A helical minibinder and its contacts with an HPr family protein

The starting design was a minibinder of 89 residues, which lay with its third and fourth helices against an HPr family phosphocarrier protein from Oscillospiraceae.

Target sequence: MTHVKVFFKSANDIKLFIHKLSGYDAAATIGDPENRVNAKSIIGIFSQDLSKPLTLNIDCDHCPEVLDDISEFIVKEDDR

Starting binder sequence: SERTVARIKEKVEKIAEAHPALGKIAKKKAKEVMGAKDPLAEFPRVSASLDNELEALVDAGLSFEDAKKLAELLKELIQELRKFAEENN

Every structure and outcome here was computed, so the rankings reflect predicted interfaces and not measured affinities.

The target presented a largely hydrophobic helical patch made of I42, I43 and F46. From binder helix 3, D51 hydrogen bonded to the target's S41 and to the backbone of I42 and I43. Binder L54, E55 and V58 gathered around I42, while binder D59 formed a salt bridge with the target's K15. From helix 4, F64 settled among the target's S10, A11, F46 and L50. Further along that helix, A67 met the target's F46, K68 its L50, A71 both I43 and F46, and L74 its I43. Each round made one replacement in the current lead, the best binder up to that point.

The first round tried L74I, changing a helix 4 leucine that rested against the target's I43. The variant ranked worse than the starting design. Isoleucine still reached I43, so the contacts alone did not explain the drop. Its branch lies closer to the backbone, which may have suited the helix or the available space less well.

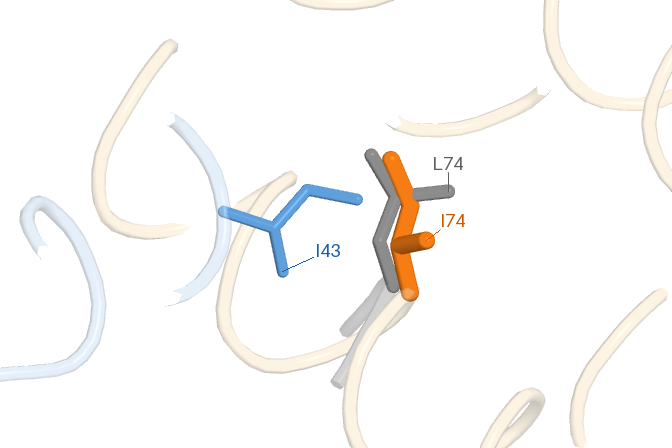
L74I beside target I43, with the old side chain in gray, the new one in orange and the target in blue. Dashes in these pictures mark polar contacts in a single prediction; some don't hold up in repeat predictions, and the text doesn't count them.

Next came I78V, one turn along the same helix, where the isoleucine only grazed the target's I43. The prediction was about level, and the starting design stayed. Valine had no steady contact with the target. Elsewhere, binder K75 met target S47, and D51 lost its bond to the target's I42 backbone. The trimmed methyl group had probably contributed little.

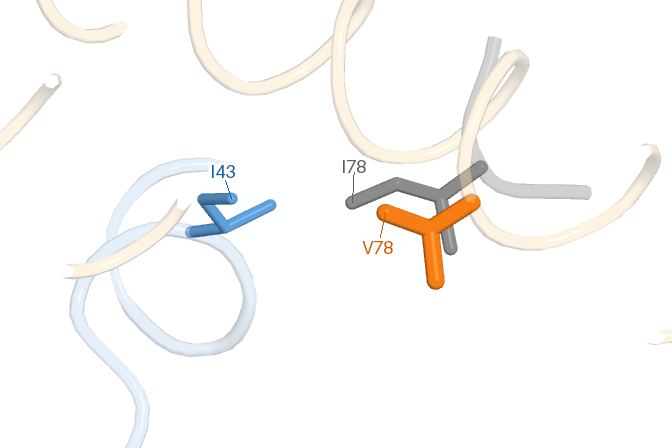
I78V on the binder, shown with target I43.

In round three, D59L put leucine in place of the helix 3 aspartate that paired with the target's K15. It came out behind in the prediction. Leucine still lay against K15, and binder V58 gained contact with target F46, but the salt bridge was gone. A complementary charge was apparently worth more beside this lysine than added nonpolar surface.

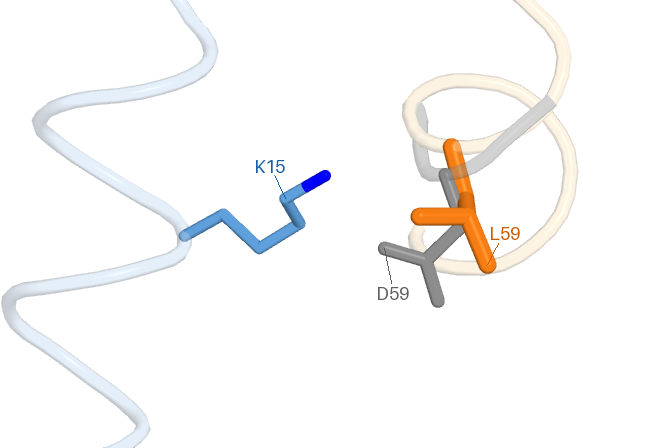
D59L next to target K15.

Round four introduced K75F on helix 4, where the lysine made only glancing contact with the target's N35, I43 and S47. By the score, little changed, and the replacement was not kept. The ring lay against target V37, I43 and S47, and binder K68 gained a hydrogen bond to the backbone of target Q48. A broader footprint did not in itself raise predicted binding.

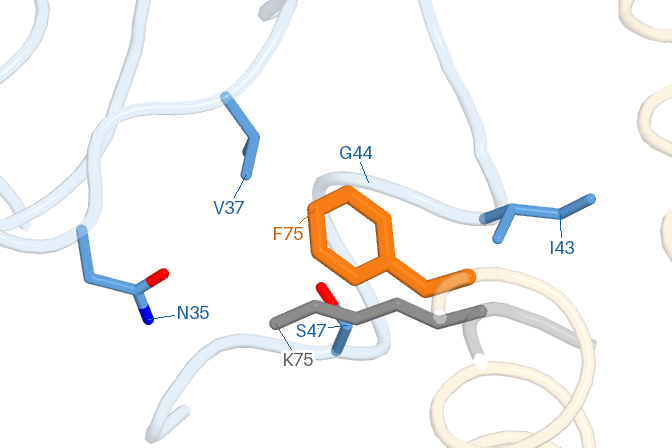
K75F among target N35, V37, I43, G44 and S47.

The same loosely engaged lysine was then exchanged for arginine, K75R. This ranked about even with the starting design, which remained the current lead. Arginine kept the positive charge and hydrogen bonded to N35 in a target loop. Such a bond has to compete with water, which may be why it brought no clear benefit.

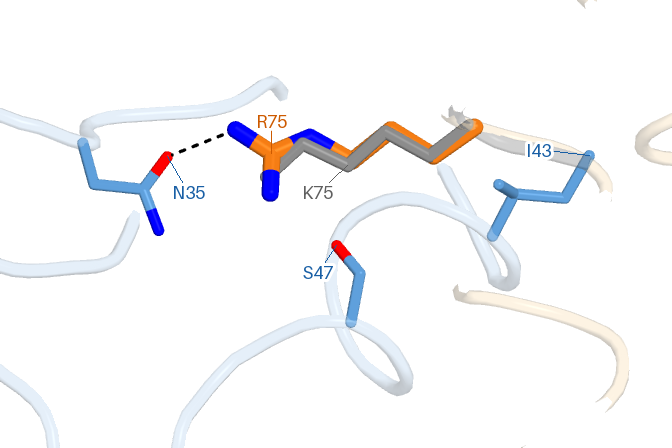
K75R with target N35, I43 and S47.

Round six made the replacement D51T in helix 3, at the aspartate that bonded to the target's S41 and the backbone of I42 and I43. The variant was far inferior by the score. The model could not place it on the target with confidence, so no new contacts could be read. Threonine has a hydroxyl, but it is neutral and has less reach, and it probably could not reproduce the carboxylate's bonds.

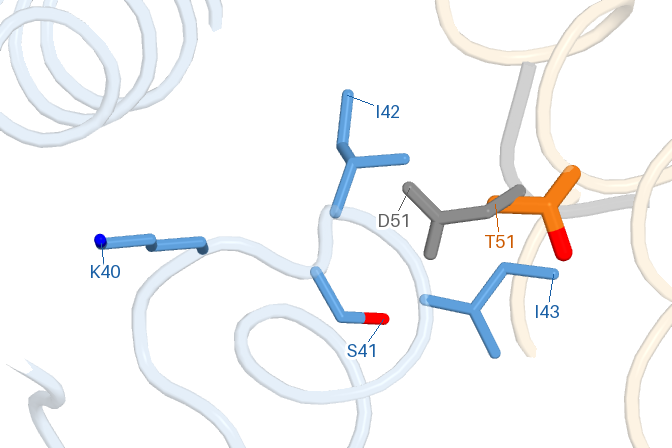
D51T alongside target K40, S41, I42 and I43.

D51Y followed, putting tyrosine where the aspartate had met target S41, I42 and I43. By the model, this design was much less likely to bind than the current lead. Its position on the target was again uncertain. A large, uncharged ring was presumably a poor substitute for a compact group that approached the target's backbone closely.

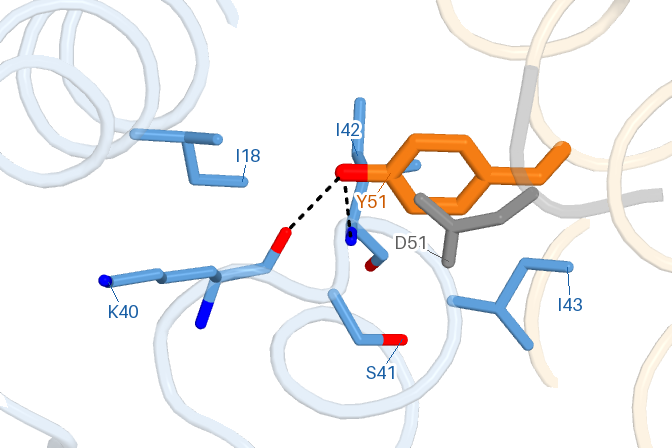
D51Y with target I18, K40, S41, I42 and I43.

Round eight, D51A, reduced the same hydrogen-bonding side chain to a methyl group. It ranked far worse. Alanine touched target I43, but the bonds to S41 and the backbone were absent. Since small, polar and bulky replacements all fell far behind, their likely common cost was the loss of the carboxylate. I42 and I43 begin a target helix, and the free backbone NH groups at such a site are natural partners for a negative charge.

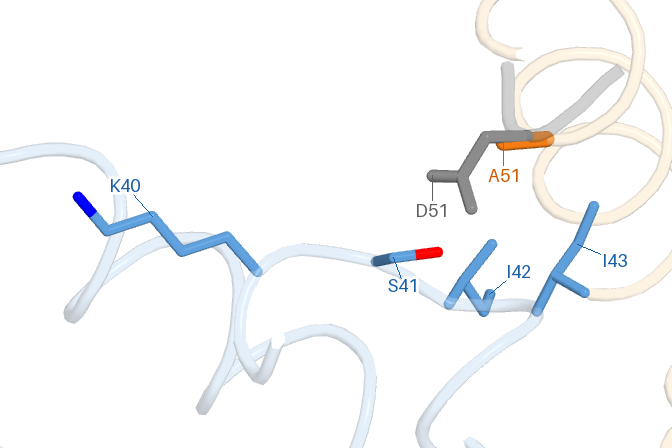
D51A facing target K40, S41, I42 and I43.

Round nine returned to helix 4 with K75H, replacing the lysine that skimmed target N35, I43 and S47. This variant came out ahead in the prediction and became the current lead. Histidine rested against S47, while binder D51 lost its bond to the I42 backbone. A compact, polar ring may have fitted this edge better than a long cation or a purely hydrophobic ring. Phenylalanine had also reached S47, so that contact alone did not account for the gain.

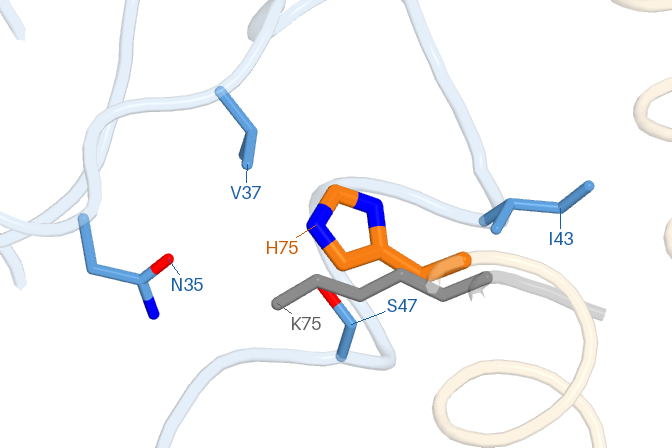
K75H near target N35, V37, I43 and S47.

With H75 carried forward, E72D shortened a helix 4 glutamate that lay against the target's S47. The outcome was essentially a tie, and glutamate stayed. Aspartate only brushed target F46 and S47. Binder K68 gained contact with F46 and bonds to the backbone of F46 and S47, whereas binder A71 lost contact with I43. These shifts may have offset one another, with the charge unchanged.

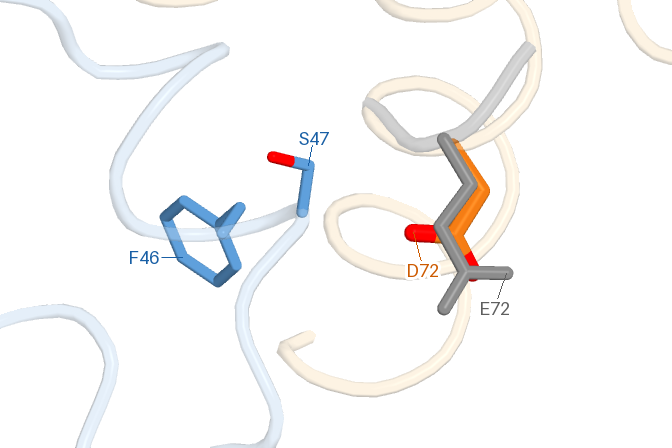
E72D beside target F46 and S47.

In round eleven, L74R placed arginine at the leucine that covered the target's I43. The design fell far behind the current lead in the prediction, and no reliable arrangement of the complex emerged. Burying a charge against a hydrophobic side chain is costly, which offered a plausible reason. Together with L74I, this suggested that both nonpolar character and shape mattered at position 74.

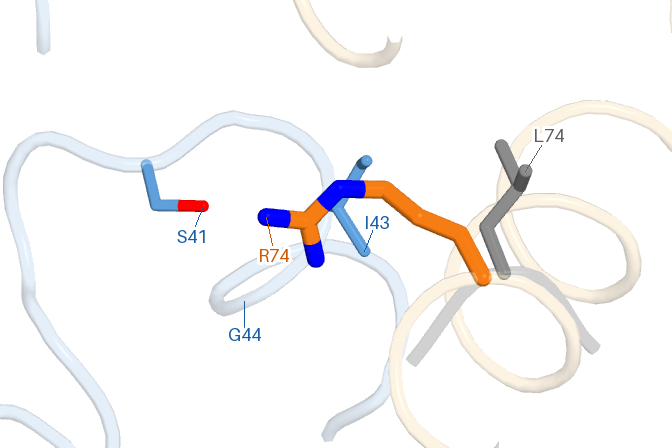
L74R laid onto the earlier design's pose, with target S41, I43 and G44.

Round twelve reversed a charge with E72K, at the glutamate adjoining target S47. The result was superior by the score, so E72K/K75H became the current lead. Lysine kept the S47 contact, and binder K68 rested against target L50, as it had at the start. Because aspartate had made no difference here, removing the negative charge or adding a positive one may have helped. No new salt bridge appeared to support that reading.

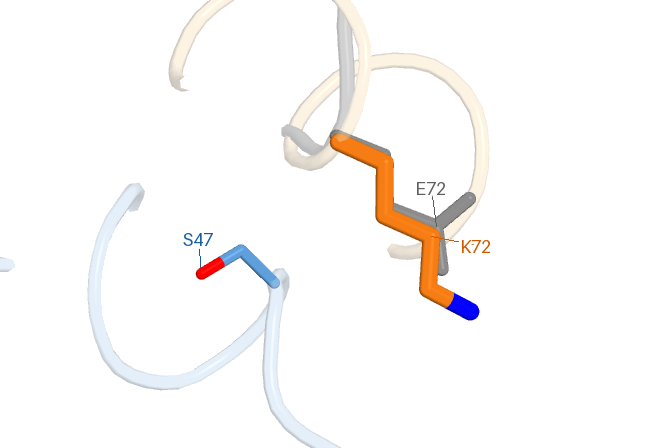
E72K shown with target S47.

K68R then changed the helix 4 lysine that leaned on L50, a loop residue of the target. It ranked worse than the current lead. Arginine touched L50 too, leaving no lost contact to explain the result. Its broad guanidinium group may simply have been harder to accommodate.

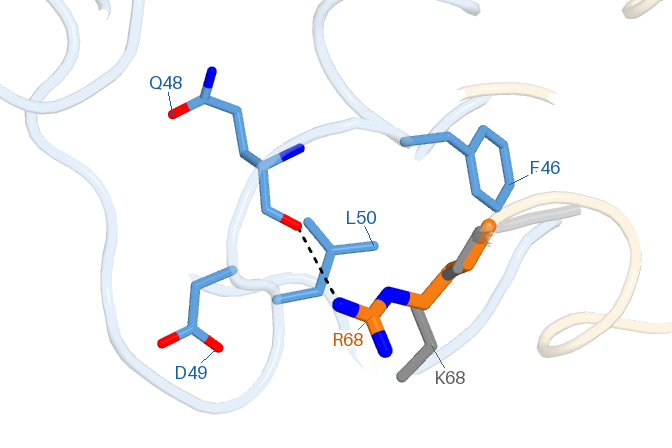
K68R with target F46, Q48, D49 and L50.

Round fourteen tested V58A on helix 3. In the current lead, this valine made only faint contact with the target's A11, K15 and F46. The model rated the variant far less likely to bind. Alanine had no lasting contact with the target, although so small a loss hardly explained so large a drop. Valine may have filled space at the edge of the hydrophobic patch or supported neighboring binder side chains.

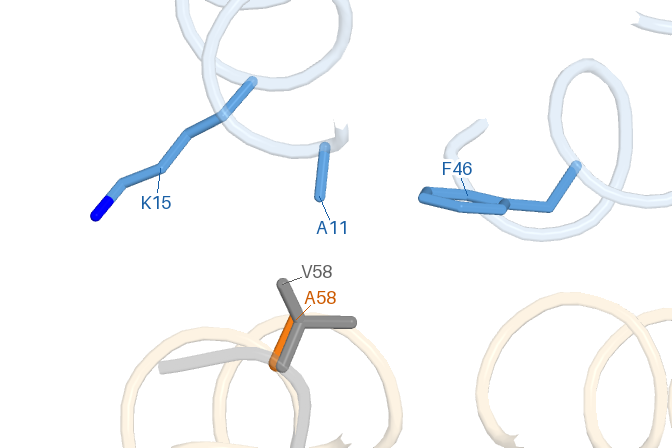
V58A near target A11, K15 and F46.

With K68M, the lysine against target L50 gave way to an uncharged chain of similar length. The two designs ranked about equally, and lysine was retained. Methionine preserved the L50 contact, suggesting that this contact relied on lysine's hydrocarbon stem and had little need of its charge.

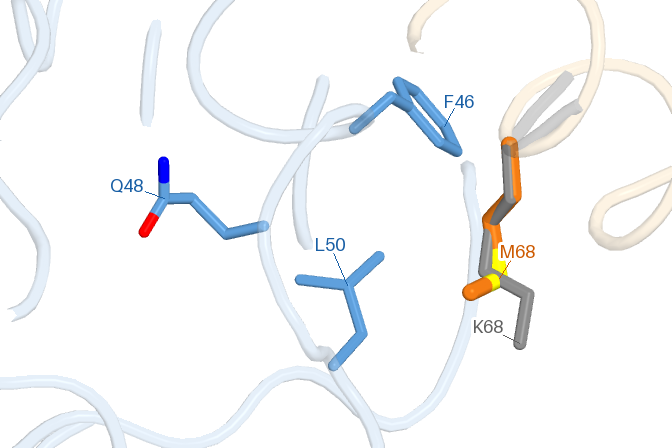
K68M alongside target F46, Q48 and L50.

Round sixteen, K68V, gave that same neighbor of target L50 a short, branched side chain. It came out neither ahead nor behind in the prediction and was not adopted. Valine only just reached target F46 and L50. Close contact from position 68 therefore seemed dispensable, and the earlier cost of arginine was probably particular to that side chain.

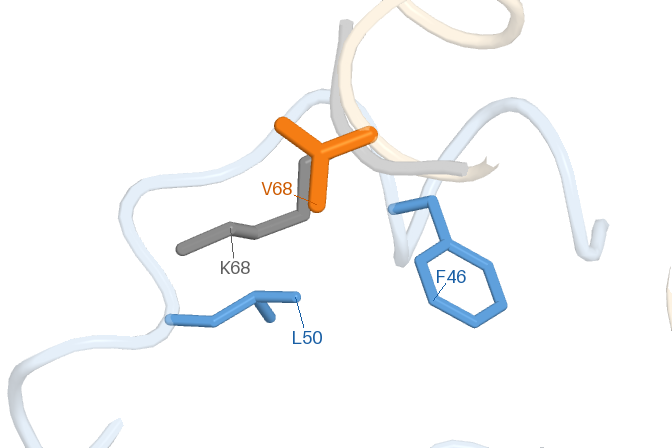
K68V beside target F46 and L50.

A71G removed the methyl group of a helix 4 alanine that, in the current lead, sat against the target's I43, F46 and S47. This design ranked better, making A71G/E72K/K75H the current lead. Glycine touched those residues only lightly, while binder K68 gained contact with F46. Glycine usually costs a helix some stability, but here the extra room may have let the surrounding side chains settle more comfortably onto the target.

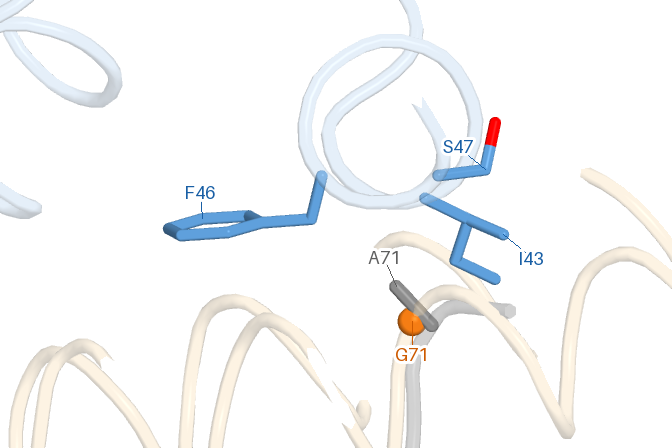
A71G opposite target I43, F46 and S47.

Round eighteen tried I78L, at an isoleucine that by then rested against the target's I43. By the score it was on a par with the current lead, and isoleucine stayed. Leucine held the same contact, and binder D51 regained its bond to the target's I42 backbone. As with valine earlier, the position appeared tolerant of a similar aliphatic side chain.

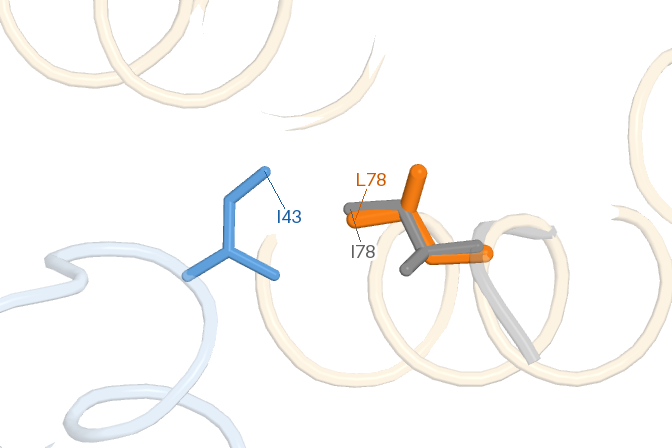
I78L next to target I43.

The best design overall was A71G/E72K/K75H, which ranked far better than the starting design and had a confidently predicted interface.

Final binder sequence: SERTVARIKEKVEKIAEAHPALGKIAKKKAKEVMGAKDPLAEFPRVSASLDNELEALVDAGLSFEDAKKLGKLLHELIQELRKFAEENN

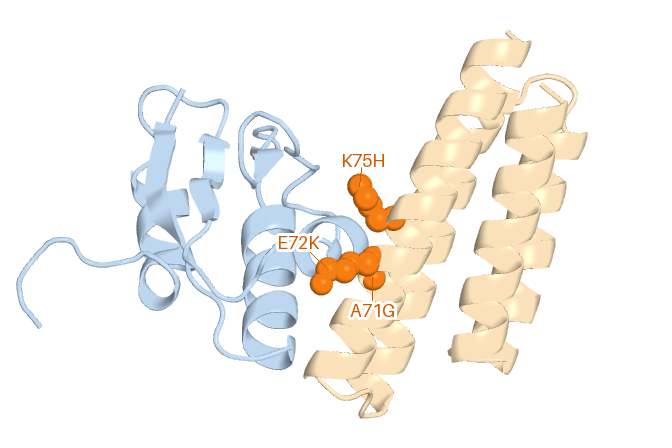
The whole final complex, with the target in pale blue, the binder in pale orange and the replacements A71G/E72K/K75H as orange spheres.

Against this target, the predictions favored a polar anchor beside a well-fitted hydrophobic surface. The anchor was binder D51, bonded to the target's S41 and the adjoining helix backbone. Leucine was preferred at binder position 74 against target I43, valine at 58 despite its modest contacts, and aspartate at 59 opposite target K15. Binder L54, E55, F64 and A67 covered much of the remaining patch around target I42 and F46, but they were never varied, so their preferences remained untested.

Along helix 4, the predictions favored glycine at 71, with lysine at 72 and histidine at 75 beside target S47. They tolerated lysine, methionine or valine at 68, and isoleucine, valine or leucine at 78. They argued against isoleucine at 74, arginine at 68 and giving up the salt bridge at 59, and most strongly against removing the carboxylate at 51, shrinking V58 to alanine or putting arginine at 74.